Substitutions in a nanobody against acyl carrier protein

The target is acyl carrier protein from Rhodospirillales, possibly a single domain of it: MVQKTKAAETPELSQEDIQKIKKIIIERVWVDENEIIPEASLKDDLDFDSLDFIELIMVLEKDFRIHIDNEEMEDIQTVADLYEAVSIRLAQK

The starting binder is a nanobody, numbered sequentially along its chain: QVQLVESGGGLVQAEGSLRLSCLVSGDVSMDNSIGWYRQAPGKQREFVARILRSGTILYADSVRGRFTISKDNSKKTLYLQMGSLQPEDTAVYYCRLIYRGRYWGQGTQVTVSS

Here is the predicted structure of the unmutated complex.
């Protein structure tokens, strides 16, 4: 009943969805959950190569039943970018 | 061409302190993401602390408040100041650098006696 959604911002992912994404990341690269923070660079902090990134996107598309096109993929550099891309597509379902 | 050499390990009594160093050599910037990991006997290697490329510092829950990570860019050296050491901190400690892939040091042994 309270209208607190006026910031015109992308809805945040649920904690359940965030944990699911973190598990997918941990399965592809050798990192600890505590290293997966929004400002971490997928490439420069979490050691993703191009194949790791492509596999991550494919698994996310399947598990969340969303589509992330090639232009969106080019804009995903940090964990925060990844969360935003997933959040936007989940909100559009 | 890039090498990481850890030093500063040793035997220390519980509640003691140690300072680990990791010297980074080669044509590589200290702005790269760099951190500490450890492996206790019979366990998998685990995260201890890291300085991200942005400068943000992360700690494992088990060491937060007791350990301090830092670096000196001019000396190309990463440090881990370890305080309030407990027997559970006994492990080989490794330095890890993310630069065109990943680099690991050979490790330095820390043994905490009760």

All structures and changes in binding described here are computed predictions, and none has been confirmed by measurement.

Is binding better after Y99L, in the binder's CDR3?

Result: Not better; it is predicted to be about the same. Neither Tyr99 nor Leu99 makes lasting contact with the target, which probably explains why losing the ring matters so little. The starting design remains the current lead.

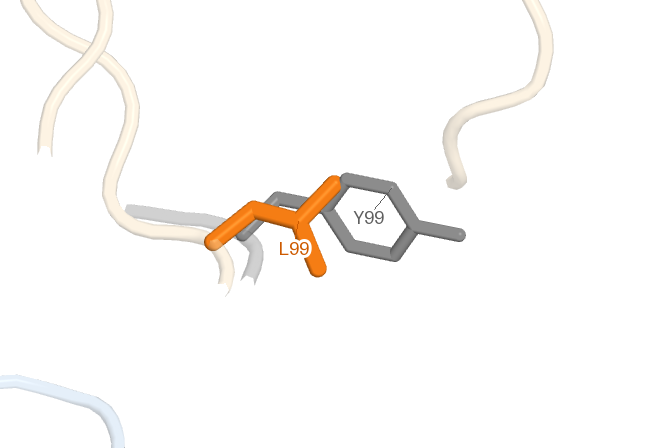
Y99L, with no target residue near enough to draw; close-ups show old side chains in gray, new ones in orange and target residues in blue. Each close-up shows one of several predicted models, with close polar atoms joined by dashes; only those that persist from model to model count as bonds in the text.

What would you expect if L52D in CDR2 and I98V in CDR3 were applied together?

Result: Expect much weaker binding. In the lead, Leu52 rests against the target's Ile37, Ala40 and Asp45, and Ile98 against its Asp44 and Asp47. The variant cannot be placed reliably on the target. An aspartate facing hydrophobic and acidic groups is a plausible cause, but the shorter valine may contribute. Neither substitution is kept.

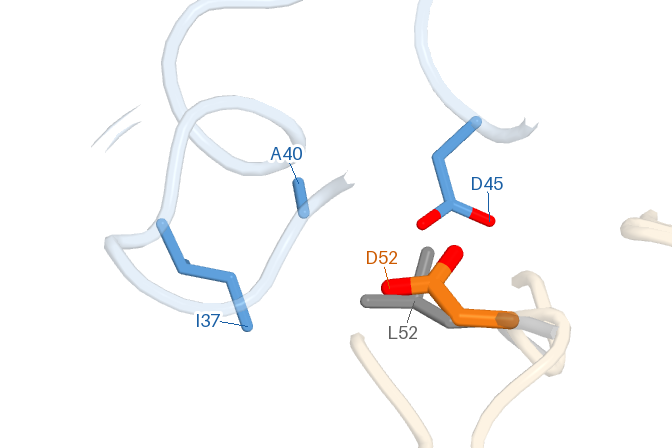
L52D overlaid on the earlier pose, with target Ile37, Ala40 and Asp45.

Would L52V and Y59R, both in CDR2, hurt how this binder sticks to the target?

Result: Yes, they are predicted to hurt badly, and no dependable pose emerges. Valine is hydrophobic but may be too short to cover the target's Ile37 and Ala40 as leucine does. Tyr59 only grazes the target's Asn34, though replacing it could disturb the binder itself. The lead stands.

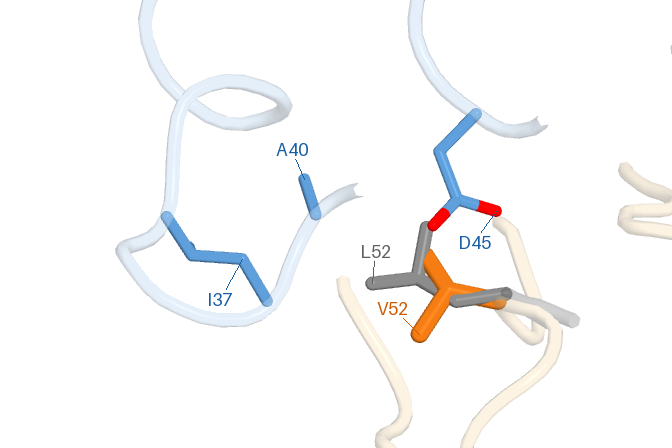
L52V with target Ile37, Ala40 and Asp45.

How would L52F and T56I, both in CDR2, change the interaction?

Result: They would strengthen it, by prediction. Phe52 keeps leucine's contacts with the target's Ile37, Ala40 and Asp45 and also reaches Glu35. Ile56 lies against the target's Glu39, which threonine only brushed. The binder's Arg50 gains packing on Asp45, while its Phe47 and Leu58 lose contact with Asn34 and Glu35, respectively. The broad ring probably covers this patch more fully, although the two substitutions are not separated here. This variant becomes the current lead.

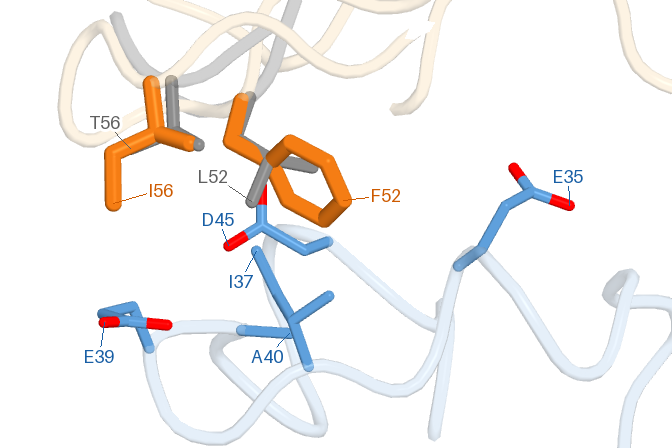
L52F and T56I with target Glu35, Ile37, Glu39, Ala40 and Asp45.

Is binding better after R50L in CDR2, or not?

Result: It is not; the prediction is far worse. Arg50 forms a salt bridge with the target's Glu35, lies against Asp45 and hydrogen-bonds to that residue's backbone. Leucine offers neither charge nor a side-chain hydrogen-bond donor, and the model finds no convincing complex. Since this substitution comes alone, it points to Arg50 as an anchor, and the arginine stays.

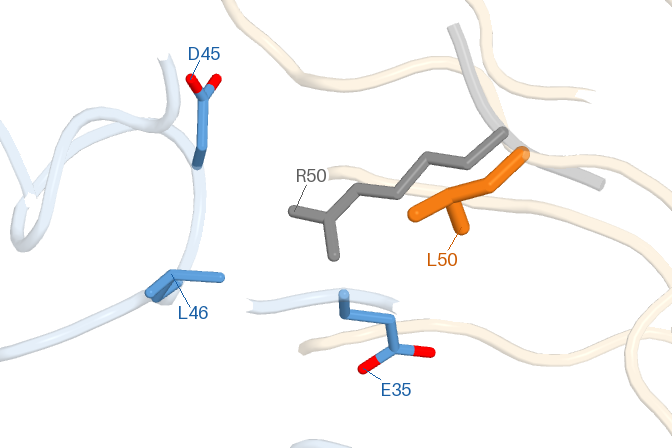
R50L with target Glu35, Asp45 and Leu46.

What would you expect from I98Y in CDR3?

Result: Expect far weaker binding. Ile98 sits against the target's Asp47, whereas Tyr98 turns to Glu35, touching it and forming a hydrogen bond. Meanwhile Ser33, in the binder's CDR1, loses its hydrogen bond and packing with the target's Asp45. The bulky ring seems to gain its new bond at the expense of the existing fit. The lead keeps Ile98.

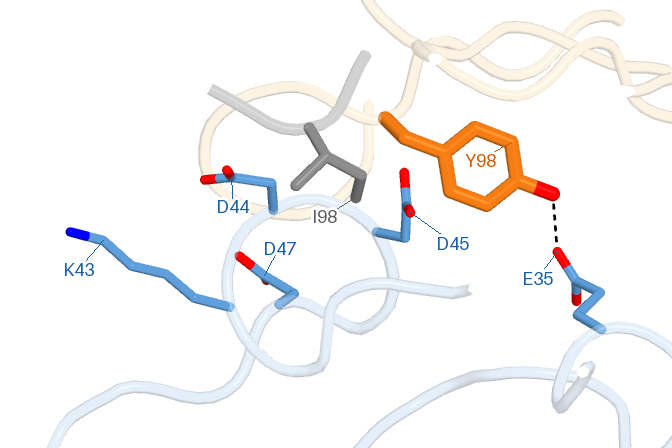
I98Y with target Glu35, Lys43, Asp44, Asp45 and Asp47.

Would S33P in CDR1 together with R50K in CDR2 hurt binding?

Result: Yes, a large loss is predicted, with no well-defined pose. The binder's Ser33 and Arg50 both hydrogen-bond to the target's Asp45. Proline has no donor and constrains the backbone. Lysine keeps the charge but lacks arginine's flat, branched tip, which can engage several acceptors at once. Either could be responsible, and both are discarded.

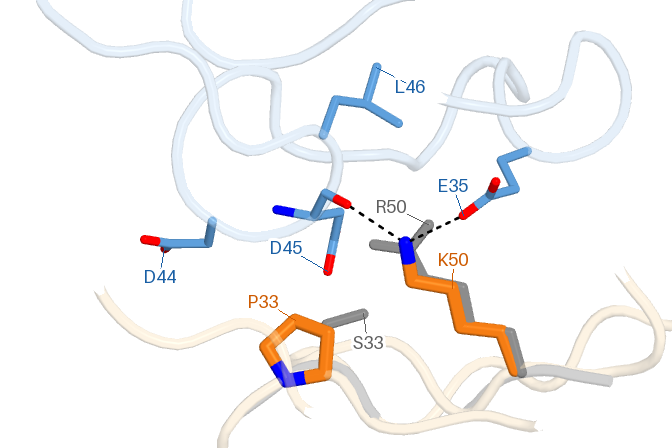
S33P and R50K with target Glu35, Asp44, Asp45 and Leu46.

How would I98K and R102I, both in CDR3, change the interaction?

Result: They are predicted to weaken it greatly. In the current lead, Ile98 touches the target's Asp47 and Arg102 leans on its Trp30. Lysine near an aspartate and isoleucine near a tryptophan sound compatible, yet the variant has no trustworthy placement. The shapes of the original side chains may matter more than such simple matching. The lead is unchanged.

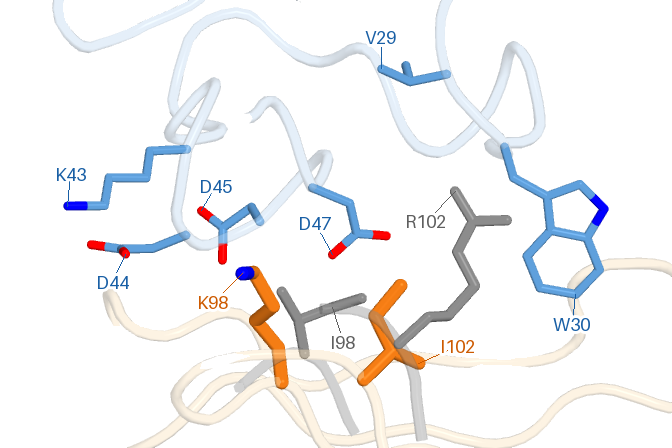
I98K and R102I with target Val29, Trp30, Lys43, Asp44, Asp45 and Asp47.

Is binding better after I98P and G101R in CDR3?

Result: No, it is computed to be much worse. Pro98 touches the target's Asp45 in place of Asp47. Where Gly101 hardly met the target, Arg101 makes a backbone hydrogen bond to Asp47 and a salt bridge to the target's Asp52. The binder's Arg96 also pairs with Asp47, while Arg50 loses its packing on Asp45. These mostly attractive contacts do not explain the result; adding proline and removing glycine may strain the loop. The pair is dropped.

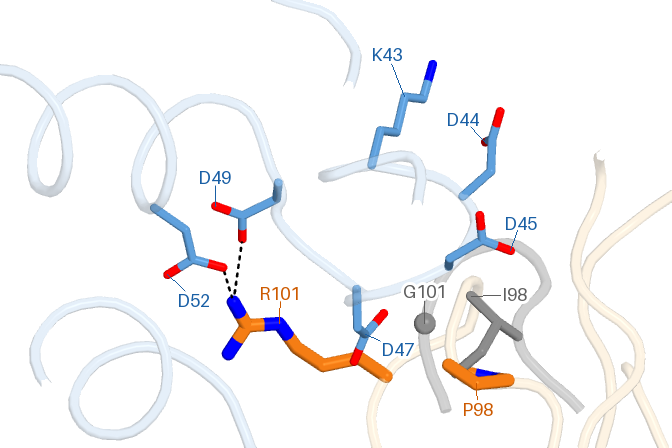
I98P and G101R with target Lys43, Asp44, Asp45, Asp47, Asp49 and Asp52.

What would you expect if R50N and F52N were both applied to CDR2?

Result: Expect binding to fall sharply. The model no longer settles on a pose. Asparagine is short and neutral, so it is unlikely to replace either Arg50's salt bridge to the target's Glu35 or Phe52's cover over Ile37 and Ala40. The lead retains both residues.

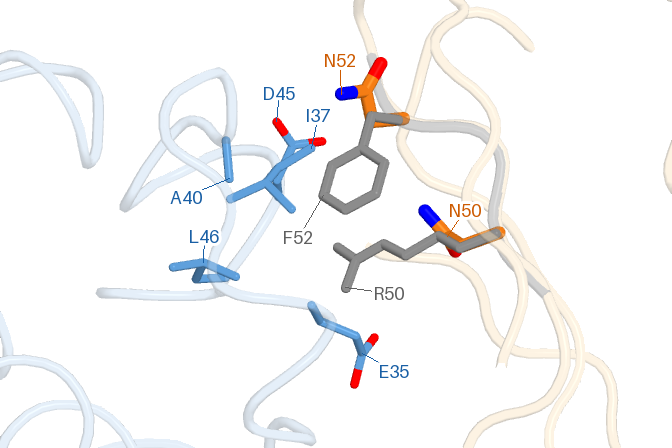
R50N and F52N overlaid on the earlier pose, with target Glu35, Ile37, Ala40, Asp45 and Leu46.

Would R53M and I56T, both in CDR2, hurt how the binder sticks?

Result: No, they should actually help, according to the prediction. Met53 gives up arginine's salt bridge to the target's Asp44, but still packs there, keeps the backbone hydrogen bond to Asp45 and now packs on Asp45 too. Thr56, the starting residue restored, touches the target's Ile37 and hydrogen-bonds to Glu39. The binder's Ile98 also regains contact with Asp44. Closer packing and the new hydrogen bond may outweigh an exposed ion pair, though neither substitution can take sole credit. This is the new lead.

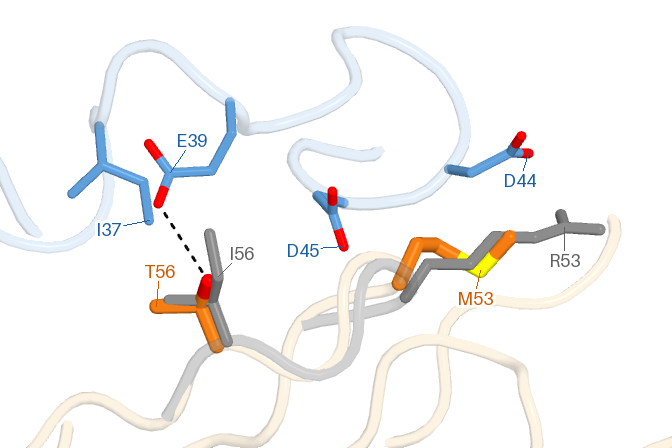
R53M and I56T with target Ile37, Glu39, Asp44 and Asp45.

How would S33T in CDR1 and R50F in CDR2 change the interaction?

Result: They would be expected to weaken it severely, and the binder's position becomes uncertain. Arg50 now forms salt bridges to both Glu35 and Asp45 of the target, which phenylalanine cannot do. Threonine retains the hydroxyl that Ser33 offers Asp45, making the lost arginine the likelier cause, although the extra methyl group could crowd the site. Neither is adopted.

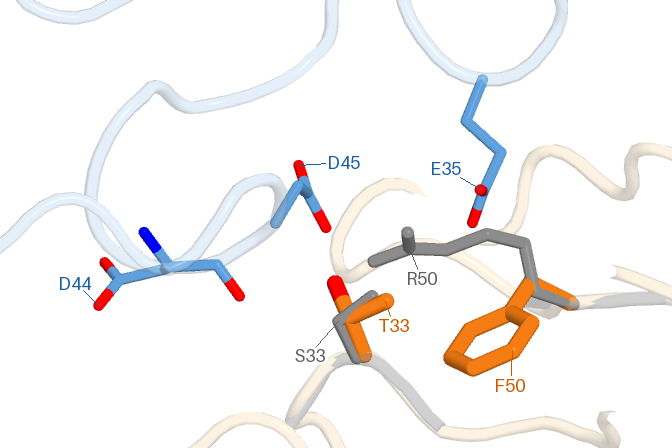
S33T and R50F overlaid on the earlier pose, with target Glu35, Asp44 and Asp45.

Is binding better after F52G and M53R in CDR2, or not?

Result: Not better; it is predicted to be far worse, without a credible pose. Glycine removes the ring that lies across the target's Glu35, Ile37, Ala40 and Asp45, while arginine replaces the methionine resting on Asp44 and Asp45. Earlier leads accommodate Arg53, so the missing ring is probably the larger problem. The current lead stays.

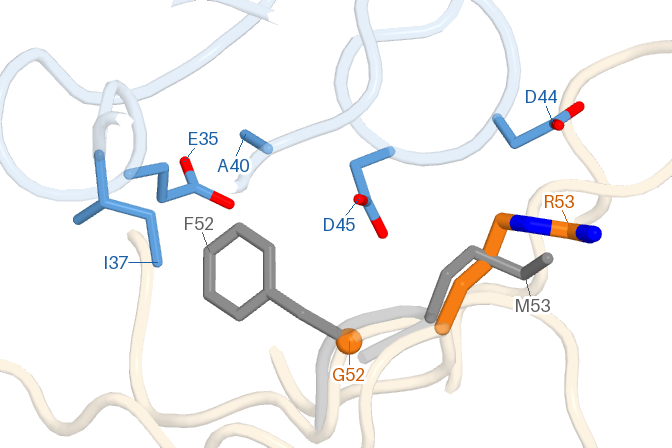
F52G and M53R overlaid on the earlier pose, with target Glu35, Ile37, Ala40, Asp44 and Asp45.

What would you expect from R50F in CDR2 combined with R102W in CDR3?

Result: Expect much weaker binding, again with no reliable complex. Neutral rings replace the arginines that pair with the target's Glu35 and Asp45 (Arg50) and its Asp47 (Arg102). R50F appears in an earlier variant with the same outcome, so little can be inferred about Trp102 itself. Both arginines remain in the lead.

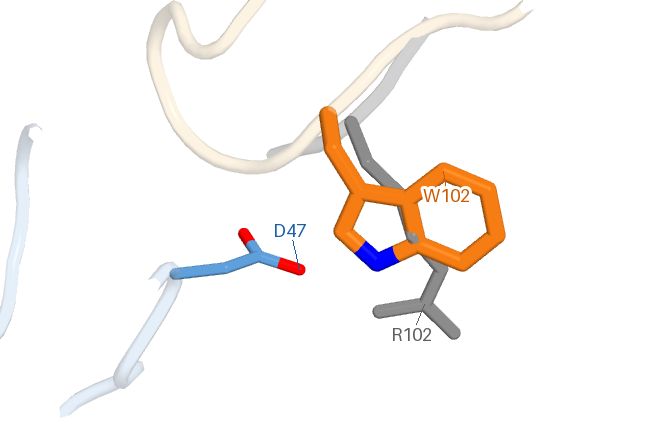
R102W overlaid on the earlier pose, with target Asp47.

Would R96W in CDR3 hurt how the binder sticks?

Result: No, it is predicted to help. Arg96 lies against the target's Trp30, hydrogen-bonds to its backbone and pairs with Asp47, whereas Trp96 only skims Glu35. The binder's Arg102 also loses its salt bridge to Asp47. The gains lie elsewhere: framework Phe47 adds a backbone hydrogen bond to the target's Asp32 and packing on Asn34, and Ile98 reaches Asp45. Tryptophan may therefore act indirectly, by adjusting how the binder sits. The variant becomes the current lead.

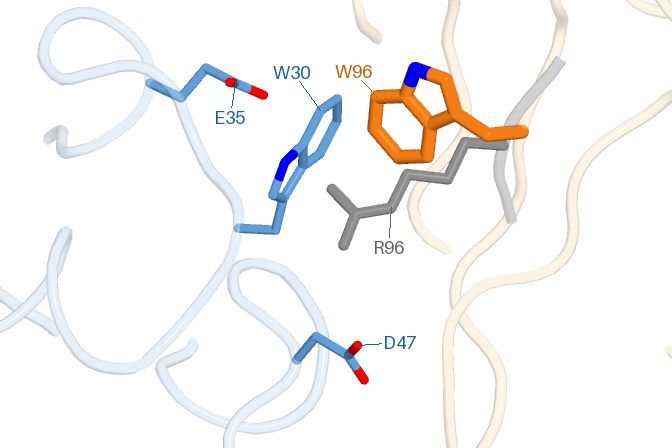
R96W with target Trp30, Glu35 and Asp47.

How would S54R in CDR2 change the interaction?

Result: It would weaken it, in the model. Ser54 makes only glancing contact with the target's Glu39. Arg54 does not pair with that acid or hold any other contact, and the binder's Met53 loses its packing on Asp45. A longer side chain may unsettle this turn of the loop. Serine is kept.

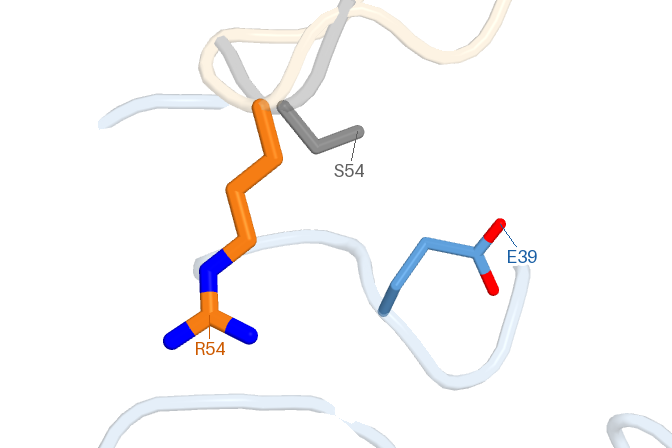
S54R with target Glu39.

Is binding better after I98G in CDR3?

Result: No, the prediction is far worse, and no clear pose remains. Ile98 in this lead spans the target's Asp44, Asp45 and Asp47. Glycine removes that packing and makes the loop more flexible. Together with I98Y, this suggests that the site suits a medium-sized side chain, and isoleucine stays.

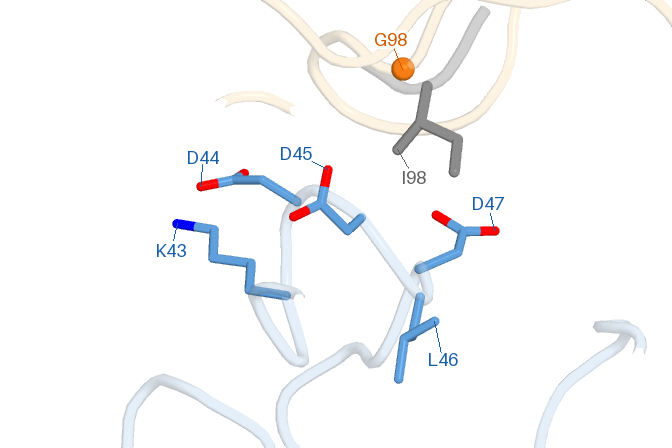
I98G with target Lys43, Asp44, Asp45, Leu46 and Asp47.

What would you expect if S54Y were applied to CDR2?

Result: Expect a large drop in binding. Tyr54 loses serine's faint touch on the target's Glu39 and finds no stable partner. The binder's Met53 again loses its packing on Asp45, and Arg50 loses its salt bridge to that residue. As with S54R, bulk here seems to disturb neighbors that do the gripping. The lead is unchanged.

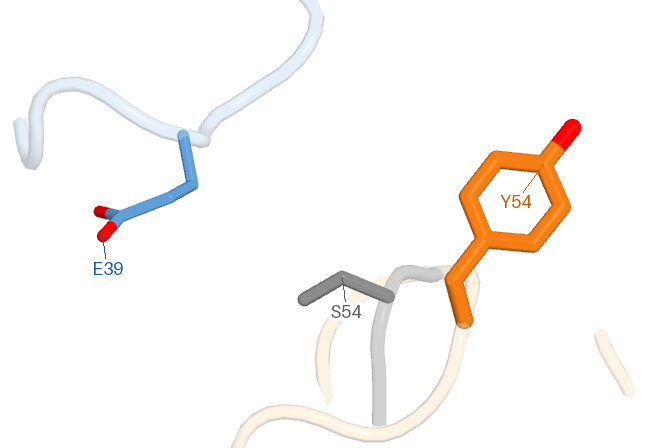
S54Y with target Glu39.

Would F52R and Y59G, both in CDR2, hurt binding?

Result: Yes, they are predicted to hurt greatly, and the variant cannot be positioned with confidence. Arginine might complement the target's Glu35 and Asp45, but it is a poor substitute for Phe52 against Ile37 and Ala40. Tyr59 has no persistent target contact, though glycine there could loosen the binder's own structure. Neither is carried forward.

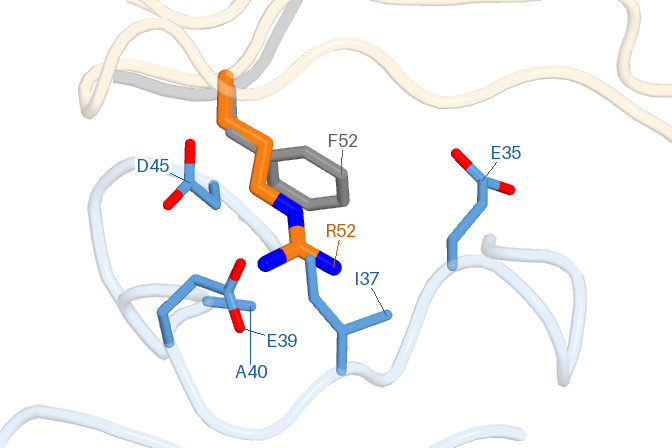
F52R overlaid on the earlier pose, with target Glu35, Ile37, Glu39, Ala40 and Asp45.

The best design overall carries L52F, R53M and R96W. It has a confidently modelled interface and is predicted to bind far better than the start: QVQLVESGGGLVQAEGSLRLSCLVSGDVSMDNSIGWYRQAPGKQREFVARIFMSGTILYADSVRGRFTISKDNSKKTLYLQMGSLQPEDTAVYYCWLIYRGRYWGQGTQVTVSS

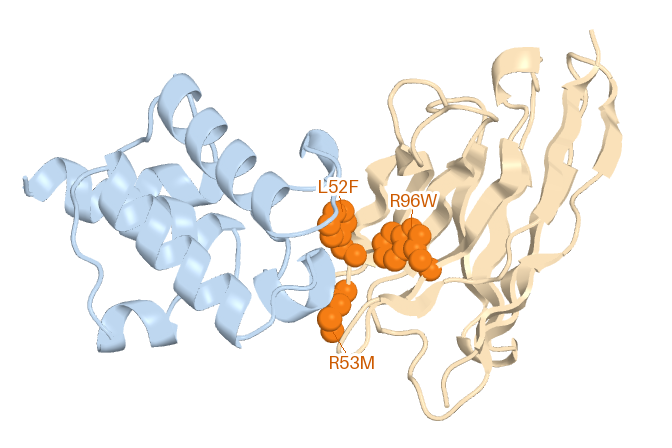
The final complex, with the target in pale blue, the binder in pale orange and side chains that differ from the start as orange spheres.

Against this target, the predictions favor a precisely placed positive charge surrounded by close packing. Binder position 50 wants arginine, bridging the target's helical Glu35 and Asp45. Position 52 favors a large hydrophobic residue, phenylalanine in the best design, over Ile37 and Ala40, although it is never changed alone. Met53 and Ile98 suit the stretch around the target's Asp44 and Asp45, and Ser33 supplies a hydroxyl to Asp45. Tryptophan is preferred to arginine at 96, apparently for indirect reasons, while Gly101 and Arg102 hydrogen-bond to the target's Asp47 and Trp30, respectively.

The binder's framework also carries the interface, though no variant tests it: Tyr37, Arg45 and Trp104 meet the target's Trp30, and Phe47 lies along Asp32, Asn34 and Glu35.

The predictions argue against replacing Arg50, putting small or polar residues at 52, making position 98 much larger or smaller, and adding bulk at 54. They also give no support to adding positive charge simply because the target is acidic, since the best design has fewer arginines than the start.